# Fitting a minibinder to a charged helical surface

The helical site considered here, on a TIGR00268 family protein from unclassified Acidobacteriota, poses an awkward chemical problem. Its leucines and alanines lie among glutamates, aspartates and an arginine. Burying nonpolar surface is generally favorable, but stripping water from a charge is costly, and here the two kinds of surface sit side by side.

The target sequence was: MKELIHIRNTEGNIASPEEKENLLLARLAETPSLIVALSGGADSAYLAWAAHDVLGAGTLSVTALSPSYSAHDRAIVEEFVSKLGLRHEFIETREMDNPAYRANATDRCYFCKDELFSALDELARARGFAAVAYGVNADDTLDFRPGHRAATEHRVLAPLLDAGLSKAEIRLLSRRAGLPTWDRPSSACLASRLPYGTEVTPERLGLVERGLSDNSSE

The starting design, an 87-residue minibinder, was: SKEEIREIIEEISAIEDVLRKNISALALYEKRKRHGEEVDIEELKEKVADFSRELLKKYDAKELAAILFNVYYDLGDIKRELEEMLQ

In silico complex, binder last:
């Protein structure tokens, strides 16, 4: 907190959102090919769009399917990919096979992301992709988030963070690009709705999803 | 001394600003080219620093933007370390 309070005028104060987008494009151009983790939130969608713009056929967007991934977010991804003509695949992840994930402790997100990035690393290796990226932004407090620790251990690229793009800037730039996802909230897995310590089970995830659908009037 | 560290941070920040502007011009030129717009290399040369103009003799704009981003990124890491020393 002390450091962050004293450093309120950082790179964002100097660079415009447009300059940061150009930094992002330069960052993406460093690799000949890239797998992008696409969840259906604004950040991952913006990253997938930017990577597609720079690398064209060198981009593959990938969405992990599991009991924790909602049908609503899946529908959003399918529409987004179709509209933009992105190369895209779904893969299945097996975090539900991991007792440490099912325990639903405060580090649950580490095990989820660890499984995701292991699967994406294998896919990249099998298909000859040079790198994997995910859509963490500069506003995320990632030093203490278990999911980012997994990304660091797997050496997954964080291009939005590297370019200094905030959540608000990503939304602005997404809207300017005409992306239908520009105002989407971050995708939160269904397990995040369970109290810590409550075991993650397919039945409980189904109940969570049903409750969310009823409240959203979808 | 802490004053010397602050001066180095200011120097790095000035270099970062130059790099950011050059990277932005190069990346925008390449974006327009990818989208089929007419591009003018002489206009690009007017928007970048002398070192970029010299390097454009060897690298295309896409390659140069990537090279300059790597330098920019490393300077950011160094600056962050120096800022931590002021705590």
């Amino acid at each position: 907190m002390k450091e962050l309070i004293h450093i309120r005028n950082t790179e964002g104060n100097i660079a415009s959102p447009e300059e940061k987008e150009n930094l992002l494009l330069a960052r993406l151009a460093e690799t000949p090919s890239l797998i992008v983790a696409l969840s259906g939130g604004a950040d991952s969608a913006y990253l997938a769009w930017a990577a597609h713009d720079v690398l064209g056929a060198g981009t593959l967007s990938v969405t992990a399917l599991s009991p924790s991934y909602s049908a609503h977010d899946r529908a959003i991804v399918e529409e987004f990919v179709s509209k933009l003509g992105l190369r895209h695949e779904f893969i299945e992840t097996r975090e539900m096979d991991n007792p440490a994930y099912r325990a639903n402790a405060t580090d649950r997100c580490y095990f989820c992301k660890d499984e995701l990035f292991s699967a994406l690393d294998e896919l990249a290796r099998a298909r000859g992709f040079a790198a994997v990226a995910y859509g963490v932004n500069a506003d995320d407090t990632l030093d203490f988030r278990p999911g980012h620790r997994a990304a660091t251990e797997h050496r997954v690229l964080a291009p939005l963070l590297d370019a200094g793009l905030s959540k608000a800037e990503i939304r602005l730039l997404s809207r300017r690009a005409g992306l239908p996802t520009w105002d989407r909230p971050s995708s939160a897995c269904l397990a995040s709705r369970l109290p810590y310590g409550t075991e993650v089970t397919p039945e409980r995830l189904g109940l969570v999803e049903r409750g969310l659908s009823d409240n959203s009037s979808e | 001394s802490k004053e010397e560290i602050r001066e180095i941070i200011e120097e790095i920040s000035a270099i970062e600003d130059v790099l950011r502007k050059n990277i932005s011009a190069l990346a925008l030129y390449e974006k327009r080219k990818r989208h089929g717009e007419e591009v003018d290399i002489e206009e690009l040369k007017e928007k970048v620093a002398d070192f970029s103009r010299e390097l454009l003799k060897k690298y295309d704009a896409k390659e140069l933007a990537a090279i300059l981003f790597n330098v920019y990124y490393d300077l950011g890491d160094i600056k962050r370390e120096l800022e931590e020393m002021l705590q």

All structures and outcomes below are a structural model's predictions, plausible but never checked by experiment.

The binder met the target with helices 1 and 4. Each variant added mutations to the working design, meaning the best binder so far. Residues belong to the binder unless identified as the target's.

## 1. E4→K and R20→V

Both mutations lay in helix 1, where R20 rested against target A15 and L23, while E4 had no lasting target contact. The predicted consequence was much better binding, and this variant became the working design.

The binder shifted, settling V20 against target E19 and L23, and K4 stayed out of the interface. A compact nonpolar side chain may suit the target's leucine better than a long, charged one, though a contribution from K4 could not be excluded.

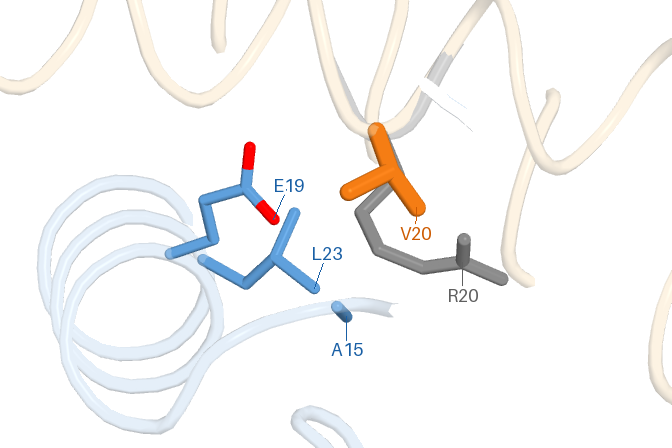
R20→V, with the old binder laid onto the new pose, showing the old side chain in gray, the new one in orange and target A15, E19 and L23 in blue. The close-ups each come from a single predicted structure, whose polar contacts are dashed; the text counts only contacts that most of the models share.

## 2. K31→R and Y73→F

K31 in helix 1 formed a salt bridge with target E21 and leaned on target L25, while Y73 in helix 4 lay against target D162. With both mutations introduced, the computed verdict was severe impairment, and the working design stayed as it was.

The model could not place this variant reliably. Both changes were conservative, one keeping the charge and the other the aromatic ring, and no contacts were available to explain the loss.

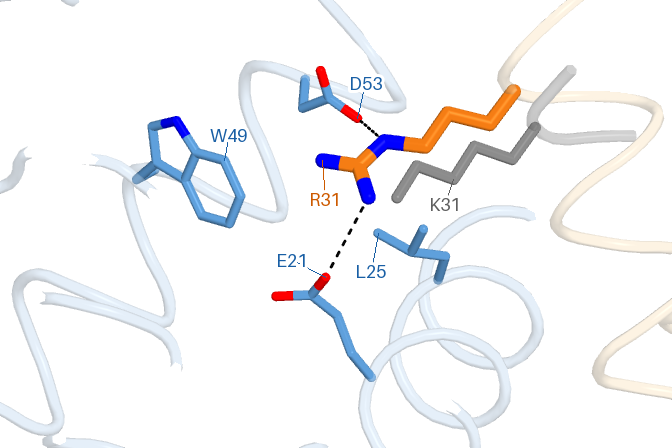
K31→R beside target E21, L25, W49 and D53.

## 3. I23→M and F51→L

I23 in helix 1 touched target L23, whereas F51 in helix 3 made no consistent contact. The modelled interaction suffered, and neither mutation was kept.

M23 still reached target L23, but the binder sat differently. A more flexible side chain at the interface, or altered packing within the binder around position 51, might have been responsible.

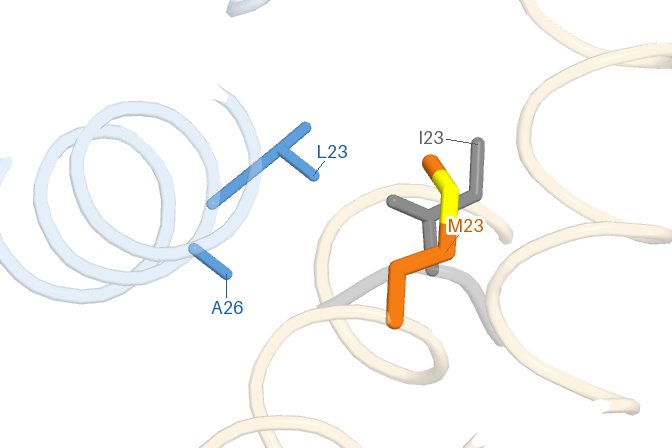
I23→M with target L23 and A26.

## 4. S13→D and A66→V

S13 in helix 1 had no regular partner on the target, and A66 in helix 4 sat against target E30. Compared with the working design, this variant was predicted to be the stronger binder, so both mutations were carried forward.

In a shifted pose, V66 covered target A29 as well as E30, while D13 only grazed target N13. Valine's extra methyl groups plausibly filled space that alanine had left open, although the mutations were not tested separately.

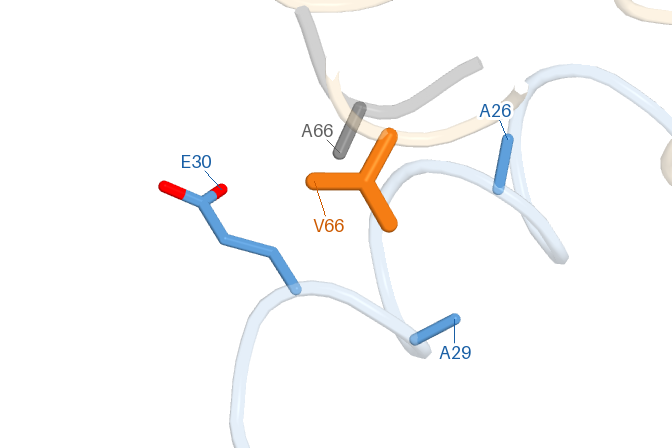
A66→V with target A26, A29 and E30.

## 5. D77→L and R80→H

These mutations replaced two charged residues in helix 4, neither in steady contact with the target. What followed was a large drop in predicted binding, and the pair was discarded.

No dependable pose emerged, and the earlier contacts did not explain why. Residues outside the interface may still matter through helix stability or overall charge distribution.

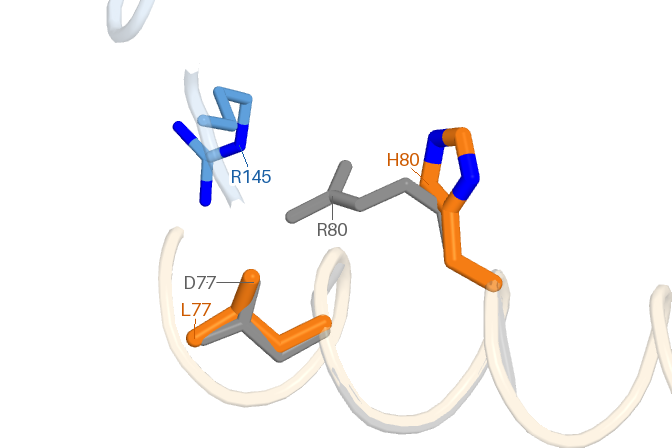
D77→L and R80→H with target R145, the variant laid onto the earlier design's pose.

## 6. D17→Q and S24→L

In helix 1, D17 touched target G12, while S24 nestled against target E19 and N22 and hydrogen-bonded to the latter. The consequence of this pair was far worse modelled binding, so it was set aside.

The binder's placement became uncertain. Leucine is bulkier than serine and lacks its hydroxyl, so crowding and a lost hydrogen bond are reasonable suspects, alongside any effect of Q17.

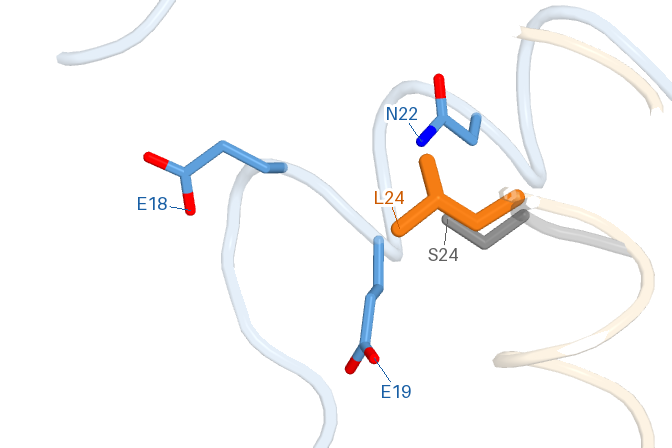
S24→L with target E18, E19 and N22, overlaid on the earlier pose.

## 7. L28→F and K62→L

L28 in helix 1 only brushed target N22, and K62 in helix 4 rested on target A29. Once both were replaced, the prediction was a heavy loss of binding, and the working design was retained.

The model found no convincing arrangement. Phenylalanine may have been too large for the interface's edge, or losing lysine's charge may have mattered near an acidic target.

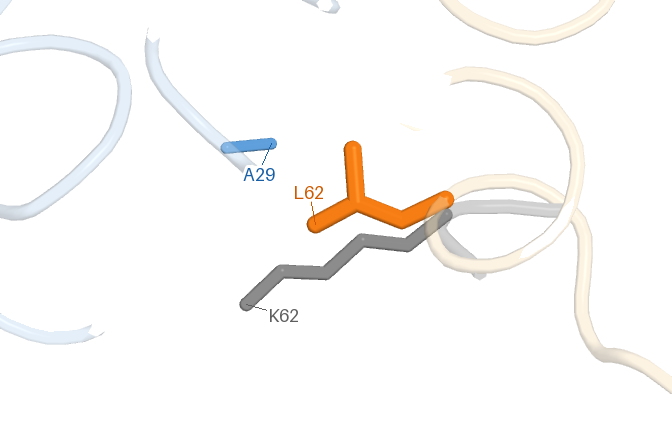
K62→L with target A29, overlaid on the earlier pose.

## 8. F69→L and Y73→R

In helix 4, F69 lay across target L23, R27 and D162, and Y73 also met target D162. The predicted interaction suffered badly, and both aromatic residues stayed in the working design.

L69 touched target A26, R27 and E30 in a shifted pose, while R73 brought its positive charge close to target R27. Helix 1 gained contacts from V18 to target I7 and from V20 to target A15 and K20. However, A27 left target N22, K31 left target L25, and R34 lost its hydrogen bond to the backbone of target D53. Charge repulsion and the missing rings may together have unsettled both helices.

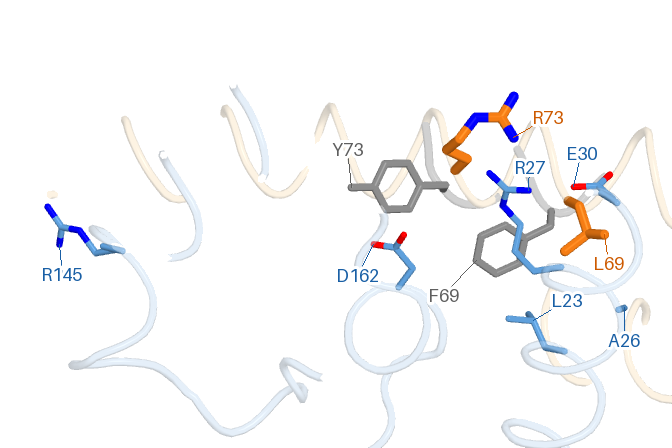
F69→L and Y73→R with target L23, A26, R27, E30, R145 and D162.

## 9. F69→H and D77→E

This variant put a different ring in place of F69, which spanned target L23, R27 and D162, and lengthened the noncontacting D77. Against the working design, it was expected to be a much weaker binder and was dropped.

Its pose was unresolved. Histidine is smaller and more polar than phenylalanine, so this result and the leucine variant hinted that position 69 needs a broad nonpolar face. Each, however, carried a second mutation.

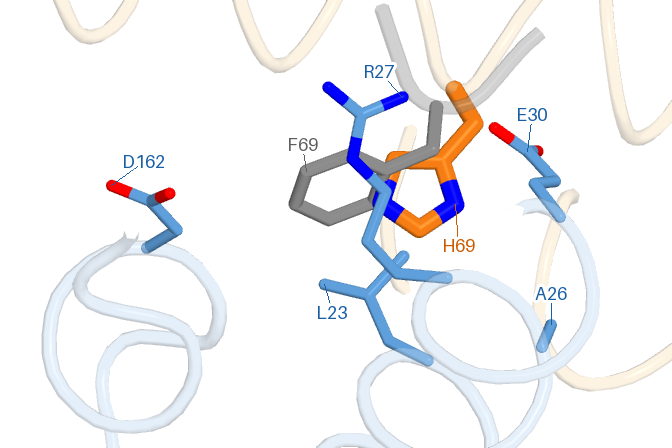
F69→H with target L23, A26, R27, E30 and D162.

## 10. L28→S and D77→Q

The binder was changed at L28, in glancing contact with target N22, and at D77, which had no stable target partner. A steep fall in computed binding followed, and neither change was adopted.

No trustworthy pose remained, and such sparse contacts did not account for it. Serine favors helices less than leucine does, but that could not explain the earlier variant with phenylalanine here.

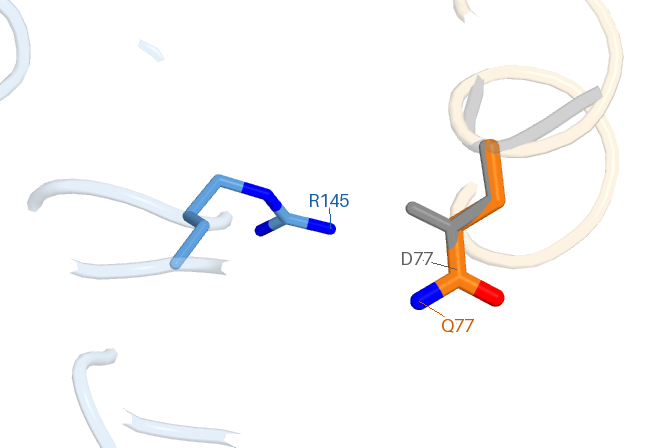
D77→Q with target R145, overlaid on the earlier pose.

## 11. K21→Y and I23→L

In helix 1, K21 just reached target E19, and I23 pressed against target L23. The effect of mutating them was a sharp decline in predicted binding, leaving the working design unchanged.

The variant could not be positioned with confidence. Both replacements for I23 had now appeared in poorer variants, so isoleucine's branched shape may matter. Removing lysine's charge near target E19 was an equally plausible cause.

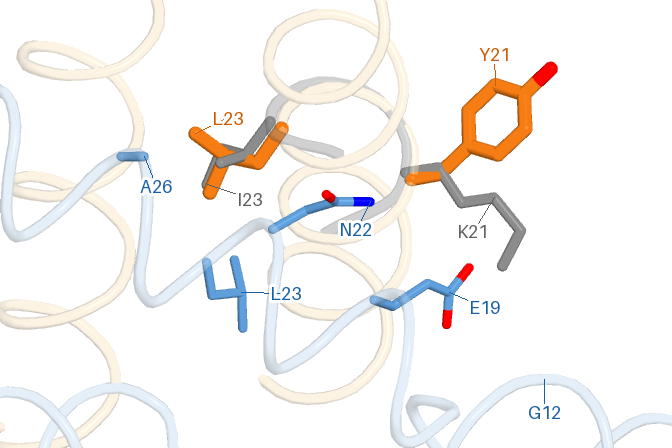
K21→Y and I23→L with target G12, E19, N22, L23 and A26, overlaid on the earlier pose.

## 12. V20→R and S24→I

V20 and S24 both touched target E19, and S24 also hydrogen-bonded to target N22. With arginine restored and isoleucine introduced, the model's verdict was greatly impaired binding, and the variant was rejected.

There was no reliable pose to inspect. Both mutations enlarged side chains a helical turn apart, which suggested, in line with variants 1 and 6, that this stretch must stay compact to approach the target.

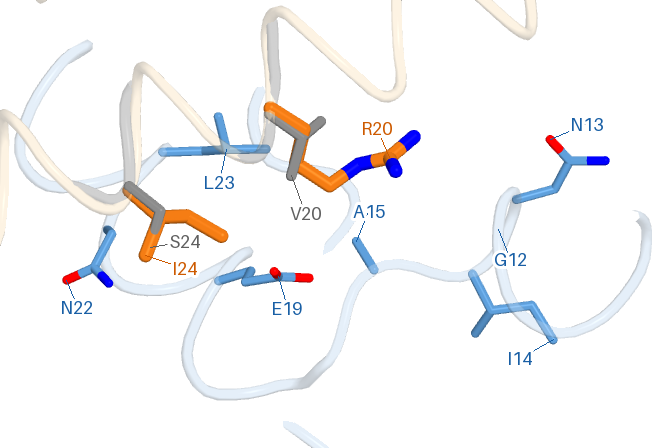
V20→R and S24→I with target residues including A15, E19, N22 and L23, overlaid on the earlier pose.

## 13. R34→F and V66→F

R34 in helix 1 held target D53 through a salt bridge and a backbone hydrogen bond, and also touched target V54. V66 covered target A29 and E30. The computed interaction suffered greatly, so neither phenylalanine was kept.

The model settled on no clear placement. Phenylalanine cannot reproduce arginine's polar bonds, and its ring may also have overfilled the space that accommodated valine at position 66.

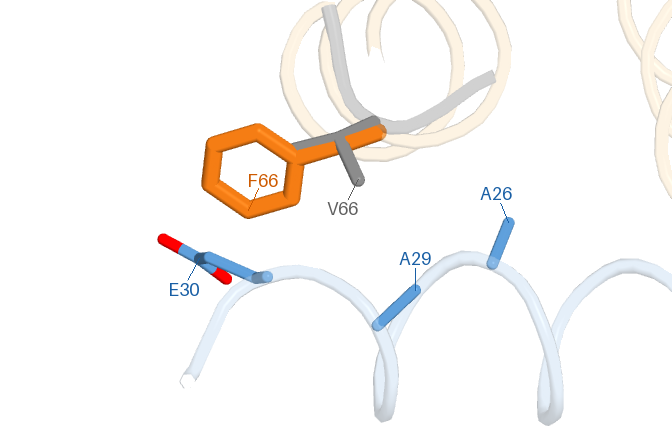
V66→F with target A26, A29 and E30, overlaid on the earlier pose.

## 14. V20→R and V66→A

V20, against target E19, and V66, against target A29 and E30, reverted to their starting residues. Relative to the working design, this was predicted to be a far weaker binder, and the valines were retained.

The pose again became doubtful. Because K4 and D13 were still present, the result suggested that one or both valines had contributed to the earlier gains, probably through close nonpolar packing.

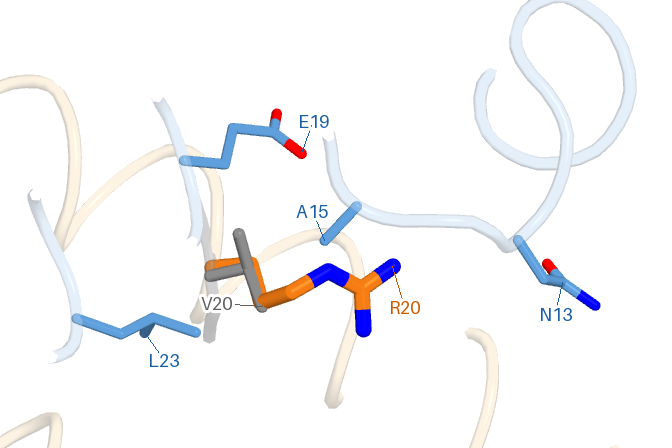
V20→R with target N13, A15, E19 and L23.

## 15. K31→E and D77→G

One mutation reversed the charge of K31, which paired with target E21 and touched target L25. The other removed the side chain of the noncontacting D77. The result was a major loss of predicted binding, and both were abandoned.

No credible pose was found. Glutamate would be expected to repel target E21 and D53, and glycine may also have loosened helix 4.

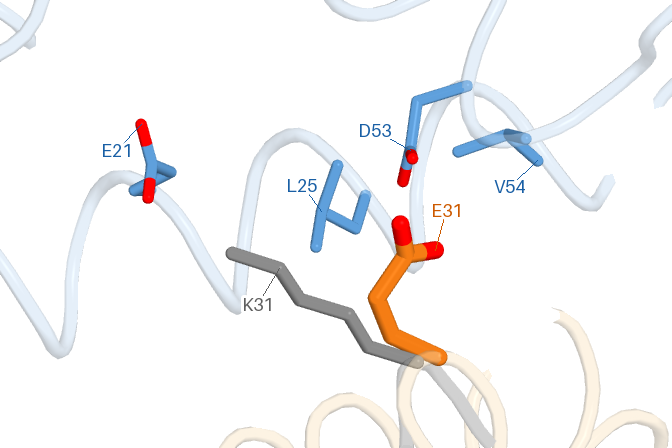
K31→E with target E21, L25, D53 and V54, overlaid on the earlier pose.

## 16. K31→R and N70→R

K31 bridged to target E21 and lay on target L25, while N70 in helix 4 only skimmed target R27 and E30. The consequence of installing these arginines was better predicted binding, and the variant became the working design.

R31 kept the contact with target L25 and formed salt bridges with both target E21 and D53. R70 paired with target E30, and F69 gained contact with target A26. Arginine's reach and broad charged tip probably suited these carboxylates. K31→R had also appeared in variant 2 with the opposite outcome, so the accompanying mutation evidently mattered.

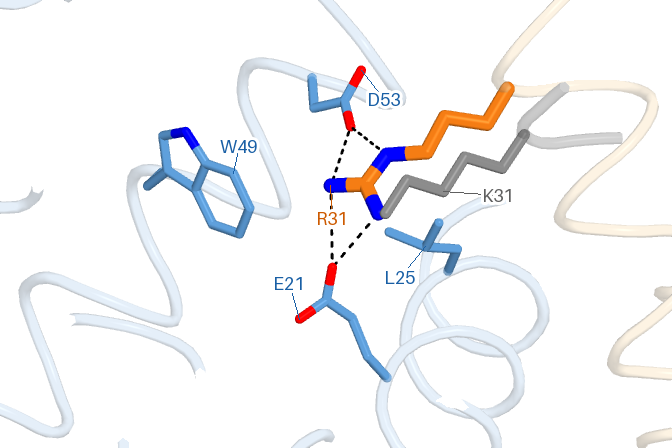
K31→R among target E21, L25, W49 and D53.

## 17. S24→Q and R31→H

S24 supplied the hydrogen bond to target N22, and R31 now linked target E21 and D53. With both replaced, the computed verdict was a severe loss of binding, and the working design stood.

The binder had no well-defined placement. Histidine is shorter than arginine and mostly neutral, making those salt bridges unlikely. Glutamine can form hydrogen bonds but, like leucine and isoleucine, may have been too large for position 24.

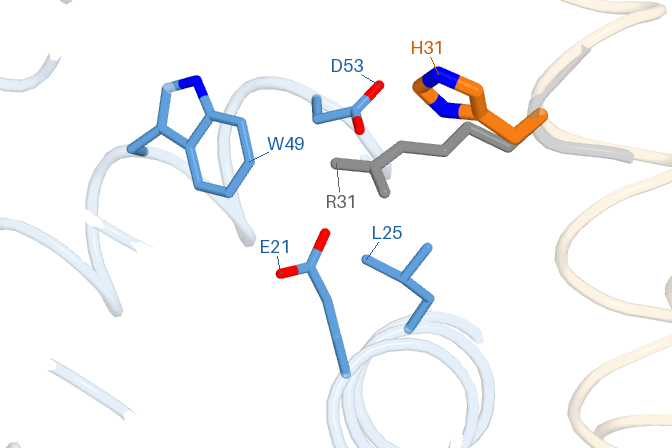
R31→H with target E21, L25, W49 and D53, overlaid on the earlier pose.

## 18. E11→I and Y73→F

E11 in helix 1 had no persistent target contact, and Y73 rested against target D162. The modelled interaction suffered, and the mutations were not carried forward.

F73 still met target D162 and I11 remained outside the interface, so the contacts left the decline unexplained. Both variants containing Y73→F fared worse, hinting at a role for tyrosine's hydroxyl, though neither isolated it.

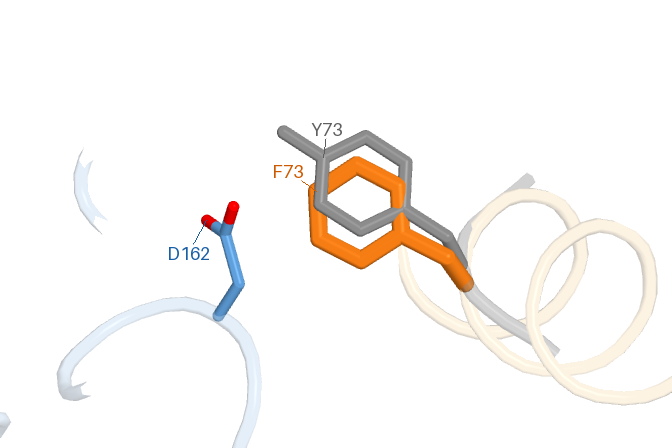
Y73→F beside target D162.

## The resulting design

The best design was variant 16, which carried E4→K, S13→D, R20→V, K31→R, A66→V and N70→R. It was predicted to bind far better than the starting design, and its interface was modelled with confidence.

Its sequence was: SKEKIREIIEEIDAIEDVLVKNISALALYERRKRHGEEVDIEELKEKVADFSRELLKKYDAKELAVILFRVYYDLGDIKRELEEMLQ

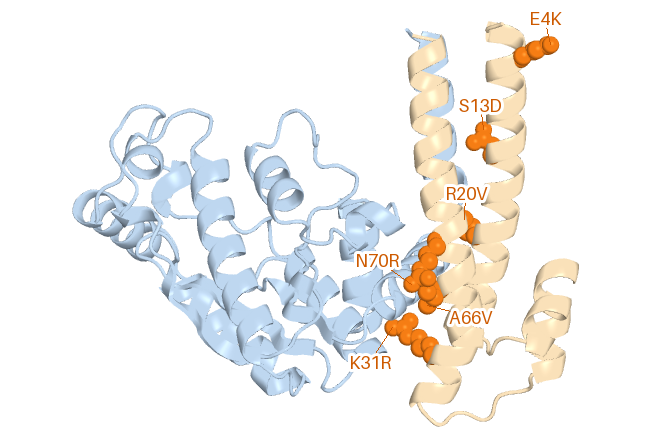
The whole final complex, with the target in pale blue, the binder in pale orange and side chains that differ from the start as orange spheres.

## What this target wants from a binder

The predictions favor nonpolar cover for target L23, supplied by V20, I23, F69 and Y72. Compact valine appears to suit position 20, as it does position 66 against target A29 and E30. Position 24 seems to need a small hydrogen-bonding residue facing target N22, with A27 close by. In helix 4, the favored rings are phenylalanine at 69 and tyrosine at 73, both against target D162.

Around that patch, the predictions favor positive side chains that reach the target's acids: K21 to target E19, R31 to target E21 and D53, R34 to target D53, and R70 to target E30. H35 adds a hydrogen bond to target D53.

They argue against bulk at positions 20, 24 and 66, smaller residues at 69, loss of positive charge at 31 or 34, and a positive charge at 73 beside target R27. Changes at L28 and D77 also deserve caution despite their scant contacts. Since every variant carried a pair of mutations, these preferences for individual positions remain inferences.